# A two-helix minibinder against a sigma factor

Let's begin with a tyrosine, the middle one of three in a row on a target helix, where both helices of our starting binder converge. It belongs to a sigma-70 family RNA polymerase sigma factor from Eubacteriales.

Here is the target: MEDEQIIKWYLERNEKALKETRNKYGSYCFGIAKNILTVREDAEECVNDTWHLSWNKIPPVIPVSLKAFLGKLVRDTAISQYRANHAKKRYRGMEMLFDELEECIPSDFDVEENFAHQQLAEWINNWLGELPKEDRVLFIKRYYYGDAVKKLAKVTGCTENQMAQRMLKLRKKLKMFLYGKGVSV

And here is the starting minibinder: SPSLSSATRAQYAAMAIFFVDLIALYRAYKRAKAIDDSDDVRNDFLRSYRELQAKYEPYLEELFKLDLQ

Co-folded model of the target and the binder:
Amino acid sequence: MEDEQIIKWYLERNEKALKETRNKYGSYCFGIAKNILTVREDAEECVNDTWHLSWNKIPPVIPVSLKAFLGKLVRDTAISQYRANHAKKRYRGMEMLFDELEECIPSDFDVEENFAHQQLAEWINNWLGELPKEDRVLFIKRYYYGDAVKKLAKVTGCTENQMAQRMLKLRKKLKMFLYGKGVSV
Amino acid sequence: SPSLSSATRAQYAAMAIFFVDLIALYRAYKRAKAIDDSDDVRNDFLRSYRELQAKYEPYLEELFKLDLQ
């Protein structure tokens, strides 16, 4: 079926537009979604969402190219879903990571006050600078990149338990350093 | 022991600021979560965290070239 007839049915609010769009462009849209999301069920859901979005956007949009319009729509939807999926997985691991880092900082220290903020940043920078390079690299990978202890162990060629102990020692050193700088009765 | 270059020290200074900003953000999130443990509060925190990472990503990319290889 010609795209002009499909678009005409969208404008007429005739649901045959959706059936014909799925028939003509389903495999094209699925390929785009699958390349981004990699999980078949997620890609299928993404393509289904794309049909509903097209129904709501046409009209008032009148695409010059229905294929290009659908391709952009499915790509944007898949990217949004990819970000959501990775945010959820990262979130659980990140809370553990944030708790680890926060434990190093005195709880009564007001990190939002400008002078305290600058002072704490200066102390952390000085502490990082005094570390052996390998420990500095591990700290950044763990607490900035969010790398799991398992991944750090693999890259370093040690056991997961050995890496966990090494990271614990690093945190204890930071904690002692910061408490020695900032703690008053 | 070899000293860090001034360019490398500047990038670590930026990372130290990132860590302090992150702790401030996480403490604010925990206070909000204690009042309202909802997906909205969590999603707002995650959005703010991604924005914070994006702000400091150029400094980390340069640091990777200078020191983290």

The binder has 69 residues, and every residue I name with a higher number is the target's. Our tyrosine is Y144. The binder's first helix runs from there, past H117, to an acidic stretch around E102, and its second helix returns from Y91 toward K133.

All structures and outcomes here come from computer prediction rather than measurement. Each candidate is made from the running best and compared with it.

## Along both helices

Introducing D21K+L22I into the binder decreases its predicted affinity for the target. In the middle of the first helix, D21 hydrogen-bonds to H117, whereas lysine only rests against it. Position 22 touches F98 as either leucine or isoleucine. The lost hydrogen bond may be the cost, but isoleucine also suits a helix less well, and we cannot separate the two. We keep the starting design.

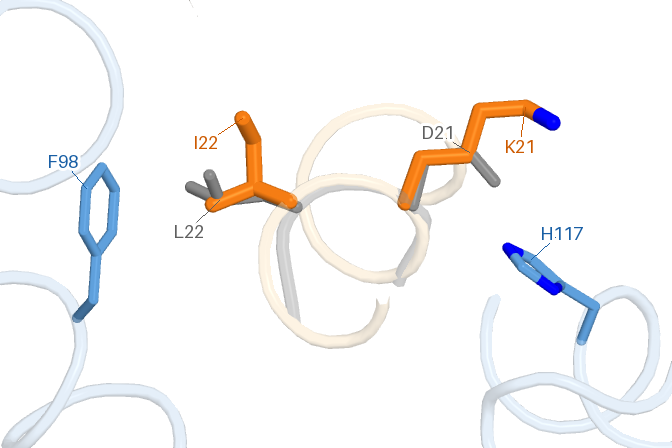
D21K+L22I beside target F98 and H117, with the old binder overlaid on the new pose, old side chains in gray, new ones in orange and target residues in blue. In every panel, a dashed line is a polar contact in that particular model; the description keeps to bonds found in a majority of the models.

The F45Y+L68P mutant should bind the target less avidly than the running best. Position 45 stays against F98 with either ring. At the end of the second helix, however, L68 covers V137 and I140, and proline gives that up for a backbone hydrogen bond to K133. Uncovering this hydrophobic patch is a plausible cause, and neither mutation is kept.

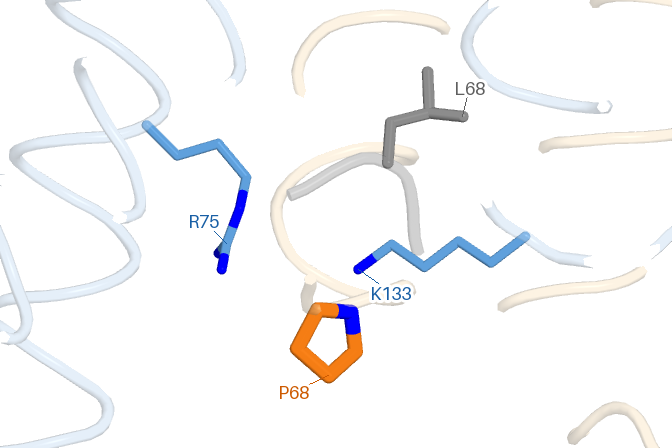
L68P with target R75 and K133, the old binder overlaid on the new pose.

With A13R+M15F+D67E, predicted binding stays put. R13 adds a salt bridge to E122, F15 reaches L128 and F139 as well as methionine's partners, and E67 preserves the salt bridge to R136. Meanwhile, the binder's F19 trades I140 and Y144 for other neighbors. Gains and losses may cancel, and the starting design remains our reference.

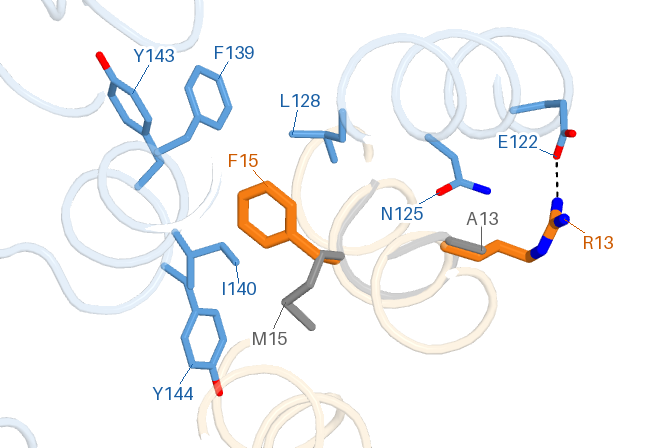
A13R+M15F among target E122, N125, L128, F139, I140 and Y144, the old binder overlaid on the new pose.

For Y26W+E57N+D67Y, the computed effect on binding is unfavorable. Tryptophan keeps the contacts of Y26, including the hydrogen bond to D99, and adds E95. N57 still hydrogen-bonds to Y144, though no longer through its backbone. Y67 loses the salt bridge to R136 and only grazes K133. I suspect the removal of an acid from this basic corner, but that change is not tested alone. We set all three aside.

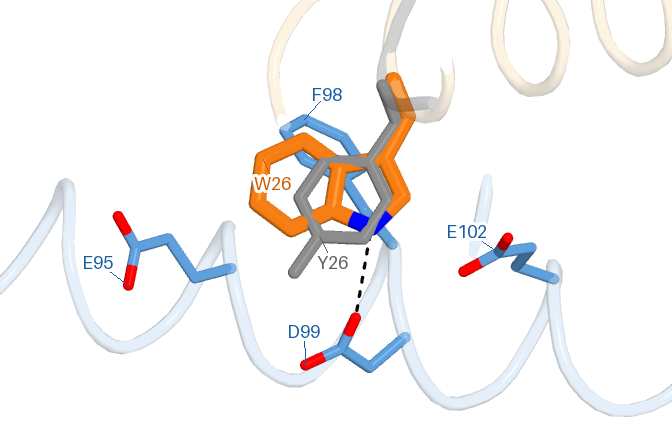
Y26W against target E95, F98, D99 and E102.

## The second helix at I140, Y144 and Y145

Introducing D21S+L60A increases the binder's predicted affinity. Serine retains a hydrogen bond to H117. On the second helix, L60 lies against I140, Y144 and Y145, while alanine touches just the tyrosines, and the binder's Q53 now also leans on Y144. A smaller side chain may let the helix settle against these rings, although either mutation could be responsible. This candidate becomes the running best.

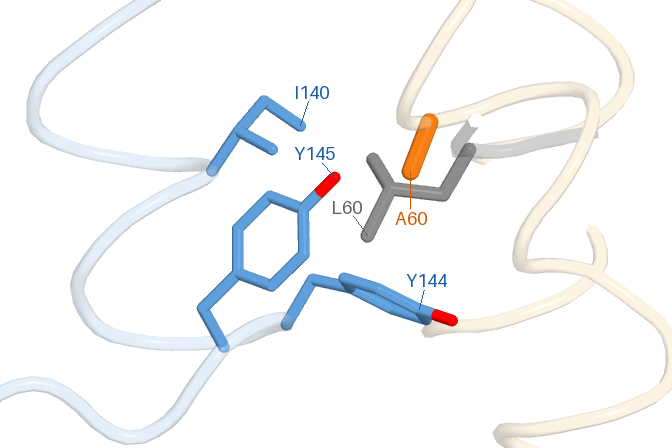
L60A beside target I140, Y144 and Y145.

The F64V mutant is expected to bind more avidly than the running best. Here we have a single mutation, one turn beyond A60. Phenylalanine contacts V137, I140, K141 and Y145, and valine keeps only I140. But look at its binder neighbors: L63 now meets I140, and the backbones of E61 and Q69 hydrogen-bond to Y145 and K133, respectively. The bulky ring seems to hold the surrounding helix away from the target. We carry V64 forward.

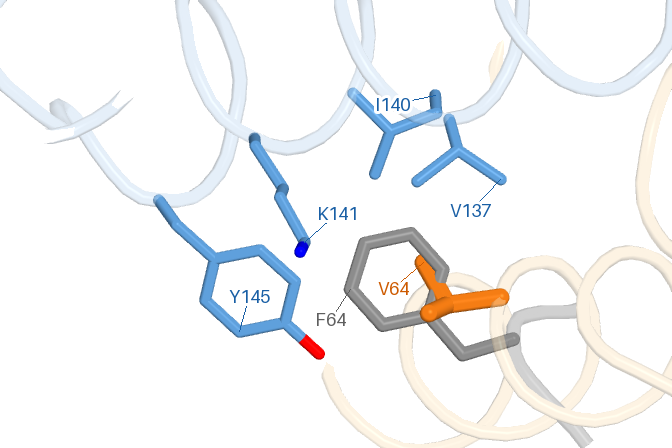
F64V among target V137, I140, K141 and Y145.

What happens to predicted binding with V64I is that it stays put. Isoleucine keeps I140 and, with its extra carbon, reaches V137. The position apparently accepts either compact, branched side chain, and the added contact brings no evident benefit. Valine stays.

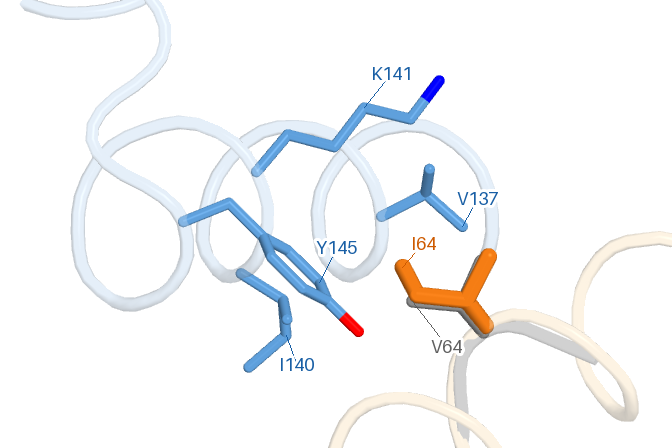
V64I among target V137, I140, K141 and Y145.

For Q53H, the modelled effect on binding is essentially null. Like glutamine, histidine rests on Y144 and hydrogen-bonds to its backbone. It makes a further hydrogen bond to that tyrosine, but the binder's F19 loses Y144 and L46 loses M94. This looks like an even exchange, and we retain Q53.

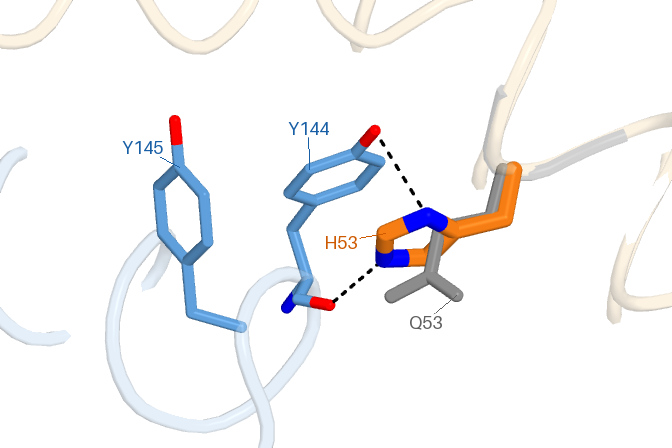
Q53H next to target Y144 and Y145.

## The H117 helix and the neighboring tyrosines

Introducing V20N+R42Y sharply decreases predicted affinity. V20, on the first helix, sits against H117, L120 and A121. Asparagine occupies the same spot and bonds to the backbone of H117, while the binder's S21 loses its hydrogen bond there. On the second helix, Y42 keeps arginine's contact with Y91 and adds bonds to the backbones of A87 and K88. Burying an amide on a largely nonpolar surface may cost more than these bonds repay, though R42Y could share the blame. Both are dropped.

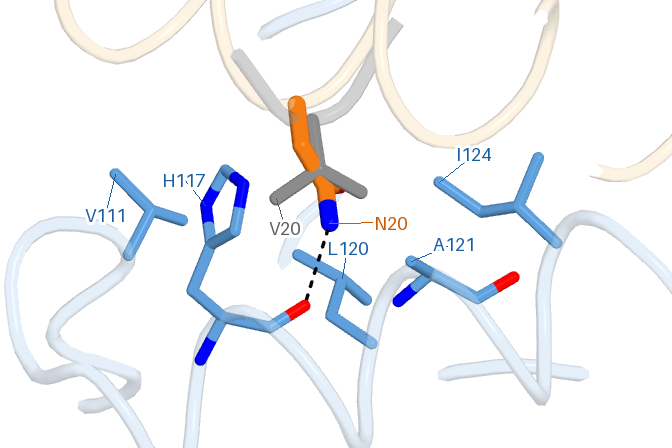
V20N surrounded by target V111, H117, L120, A121 and I124.

The Q53H+Y56F mutant should bind about as the running best does. Histidine repeats its earlier interactions with Y144, with the same losses elsewhere. Position 56 only brushes Y144 with or without its hydroxyl, which probably explains why removing that group matters so little. The running best is unchanged.

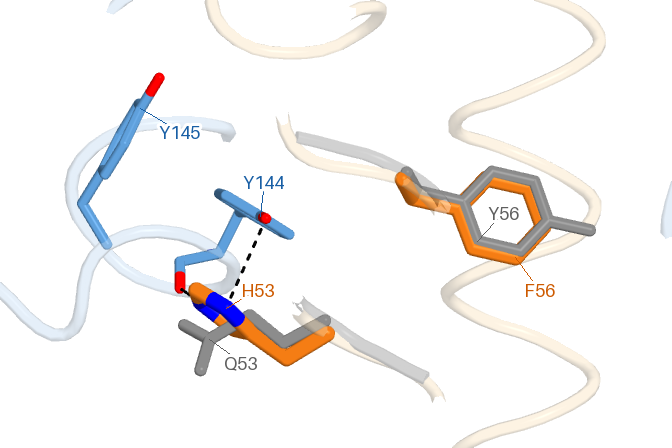
Q53H+Y56F next to target Y144 and Y145.

With V20F+Q53K, predicted binding goes down. Phenylalanine keeps H117 and L120 but exchanges A121 for V111, and again the bond from S21 to H117 disappears. Lysine preserves glutamine's contacts with Y144. That points toward crowding at position 20, without proving it, and we take neither mutation.

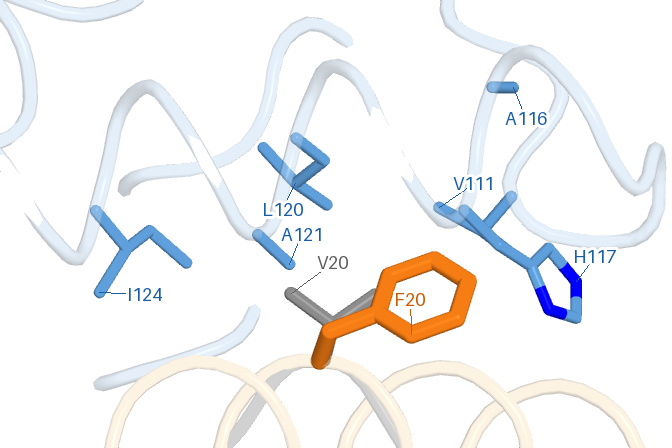
V20F surrounded by target V111, A116, H117, L120, A121 and I124.

For A60R+L63F, the computed effect on binding is strongly unfavorable. Arginine still contacts Y144 and Y145 and adds a backbone hydrogen bond to the latter, but the backbone of Q53 loses its bond to Y144. F63 keeps I140 and lets go of R136. Both mutations enlarge the face of the second helix where smaller residues accompany earlier gains, so excess bulk is a reasonable inference. We stay with A60 and L63.

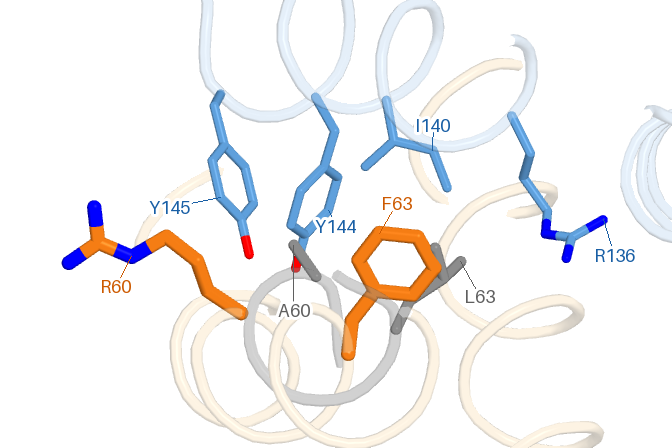
A60R+L63F against target R136, I140, Y144 and Y145.

## The length of the first helix

Introducing Y12I+V20A+S21D increases the binder's predicted affinity. I12 gives up tyrosine's hydrogen bond to R136, but still touches that residue and G129, and adds N125 and L128. A20 keeps all of valine's partners with less bulk. Position 21 returns to aspartate, now bonding to H117 through both side chain and backbone. The binder's S1 and L4 also meet G129. Together, these changes suggest a closer fit for the first helix, though no single mutation can claim the credit. This is our new running best.

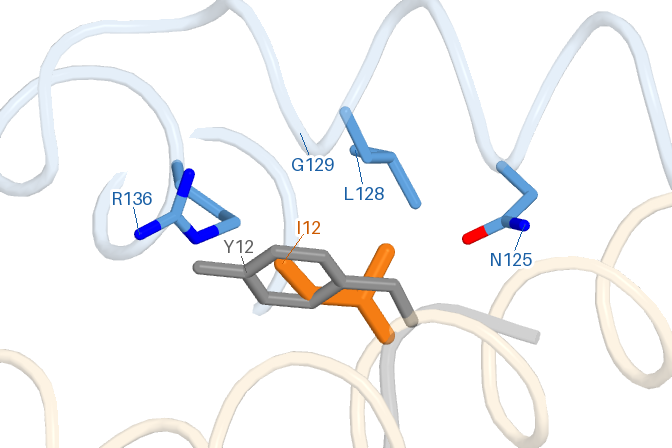
Y12I beside target N125, L128, G129 and R136.

The M15V mutant is expected to bind much as the running best does. Methionine reaches I140 and Y144, whereas the shorter valine hardly reaches L128 and I140. The binder's F19 picks up Y144 while losing L128, so it may partly compensate. We keep M15.

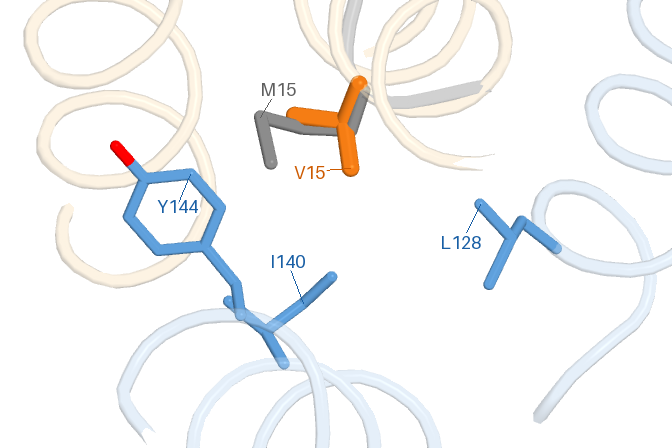
M15V near target L128, I140 and Y144.

What happens to modelled binding with K33S is that it holds steady. Near the end of the first helix, lysine forms a salt bridge with E95, and serine makes no lasting contact at all. An ion pair at the edge of an interface competes with water, which may be why this one is dispensable. The mutation is not carried forward.

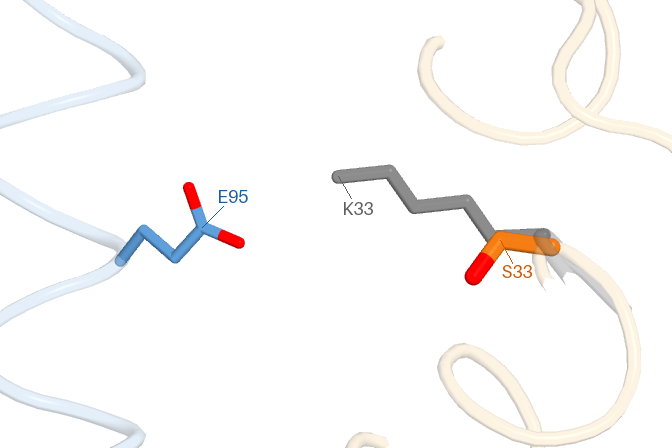
K33S opposite target E95.

For L4A+A24G+F45L, the predicted effect on binding is negligible. Shortening L4, in the opening loop, loosens its contact with G129, and removing the methyl group of A24 does the same at V111. On the second helix, leucine takes over phenylalanine's place against F98. Small gains elsewhere, such as a bond from the binder's Y49 to the backbone of Y144, may offset the losses. The running best stands.

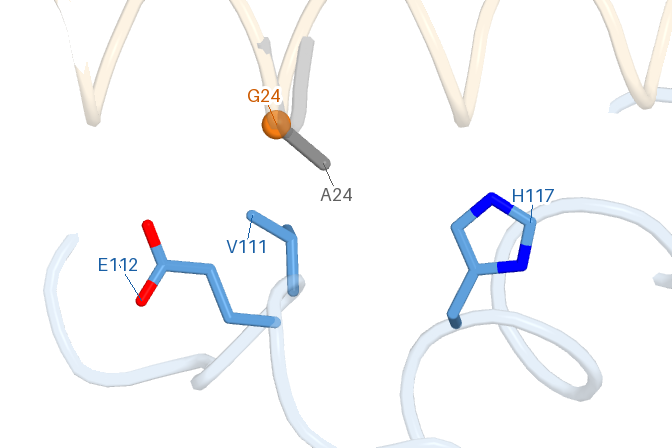
A24G near target V111, E112 and H117.

Introducing I17V+D21H leaves predicted affinity about unchanged. Position 17 only skims H117 and A121 in either form. H21 rests against H117 without aspartate's hydrogen bonds, so those bonds appear optional here. That should make us cautious about D21K+L22I, since a lost hydrogen bond alone does not explain both results. We keep I17 and D21.

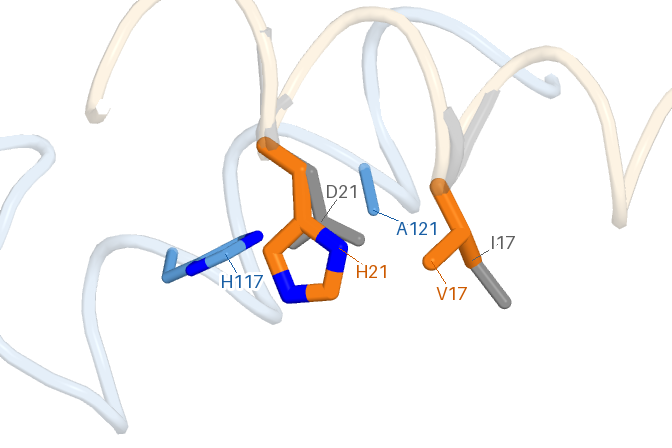
I17V+D21H beside target H117 and A121.

## The interface as a whole

The best design overall is the candidate produced by Y12I+V20A+S21D, and here is its sequence: SPSLSSATRAQIAAMAIFFADLIALYRAYKRAKAIDDSDDVRNDFLRSYRELQAKYEPYAEELVKLDLQ

Because position 21 is back to aspartate, it differs from the start by Y12I+V20A+L60A+F64V. It is predicted to bind far better than the start, with a confidently modelled interface. Notice that each net mutation makes a side chain smaller.

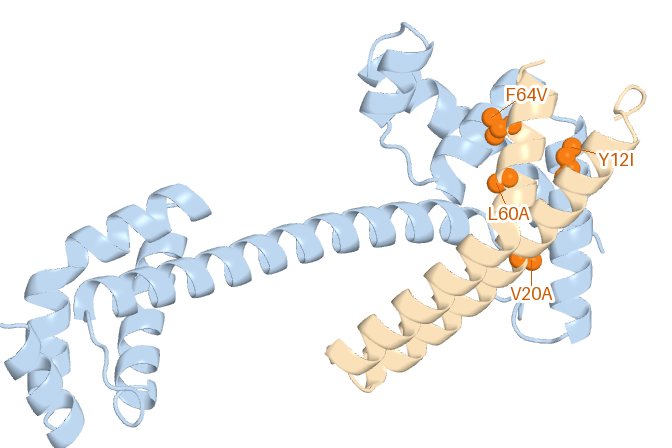
The final complex, with the target in pale blue, the binder in pale orange and the side chains that differ from the start as orange spheres.

So what does this target want? In the models, a hydrophobic core carries the interface. The binder's F19 sits among L101, I124, L128, F139, I140 and Y143, with I23 against I105 and V111, F18 against Y144, and L22, F45 and Y49 around F98. Charges match at either side, with R27, K30 and R31 facing E102 and E112, and D67 facing R136. Many of these positions are never varied, so their importance is inferred from structure alone.

Among the varied positions, the predictions favor compact, nonpolar side chains. The cleanest case is valine or isoleucine at 64. Isoleucine at 12 and alanine at 20 and 60 are favored as parts of combinations. The predictions also accept aspartate, serine or histidine at 21, glutamine or histidine at 53, and either acid at 67, while positions 15 and 33 tolerate shortening.

On the evidence of combined mutations, they disfavor an amide or a large ring at 20, added bulk at 60 and 63, loss of the acid at 67, and proline at 68. Above all, they favor side chains that appear to let both helices lie close to the target, even when an individual residue touches less of it.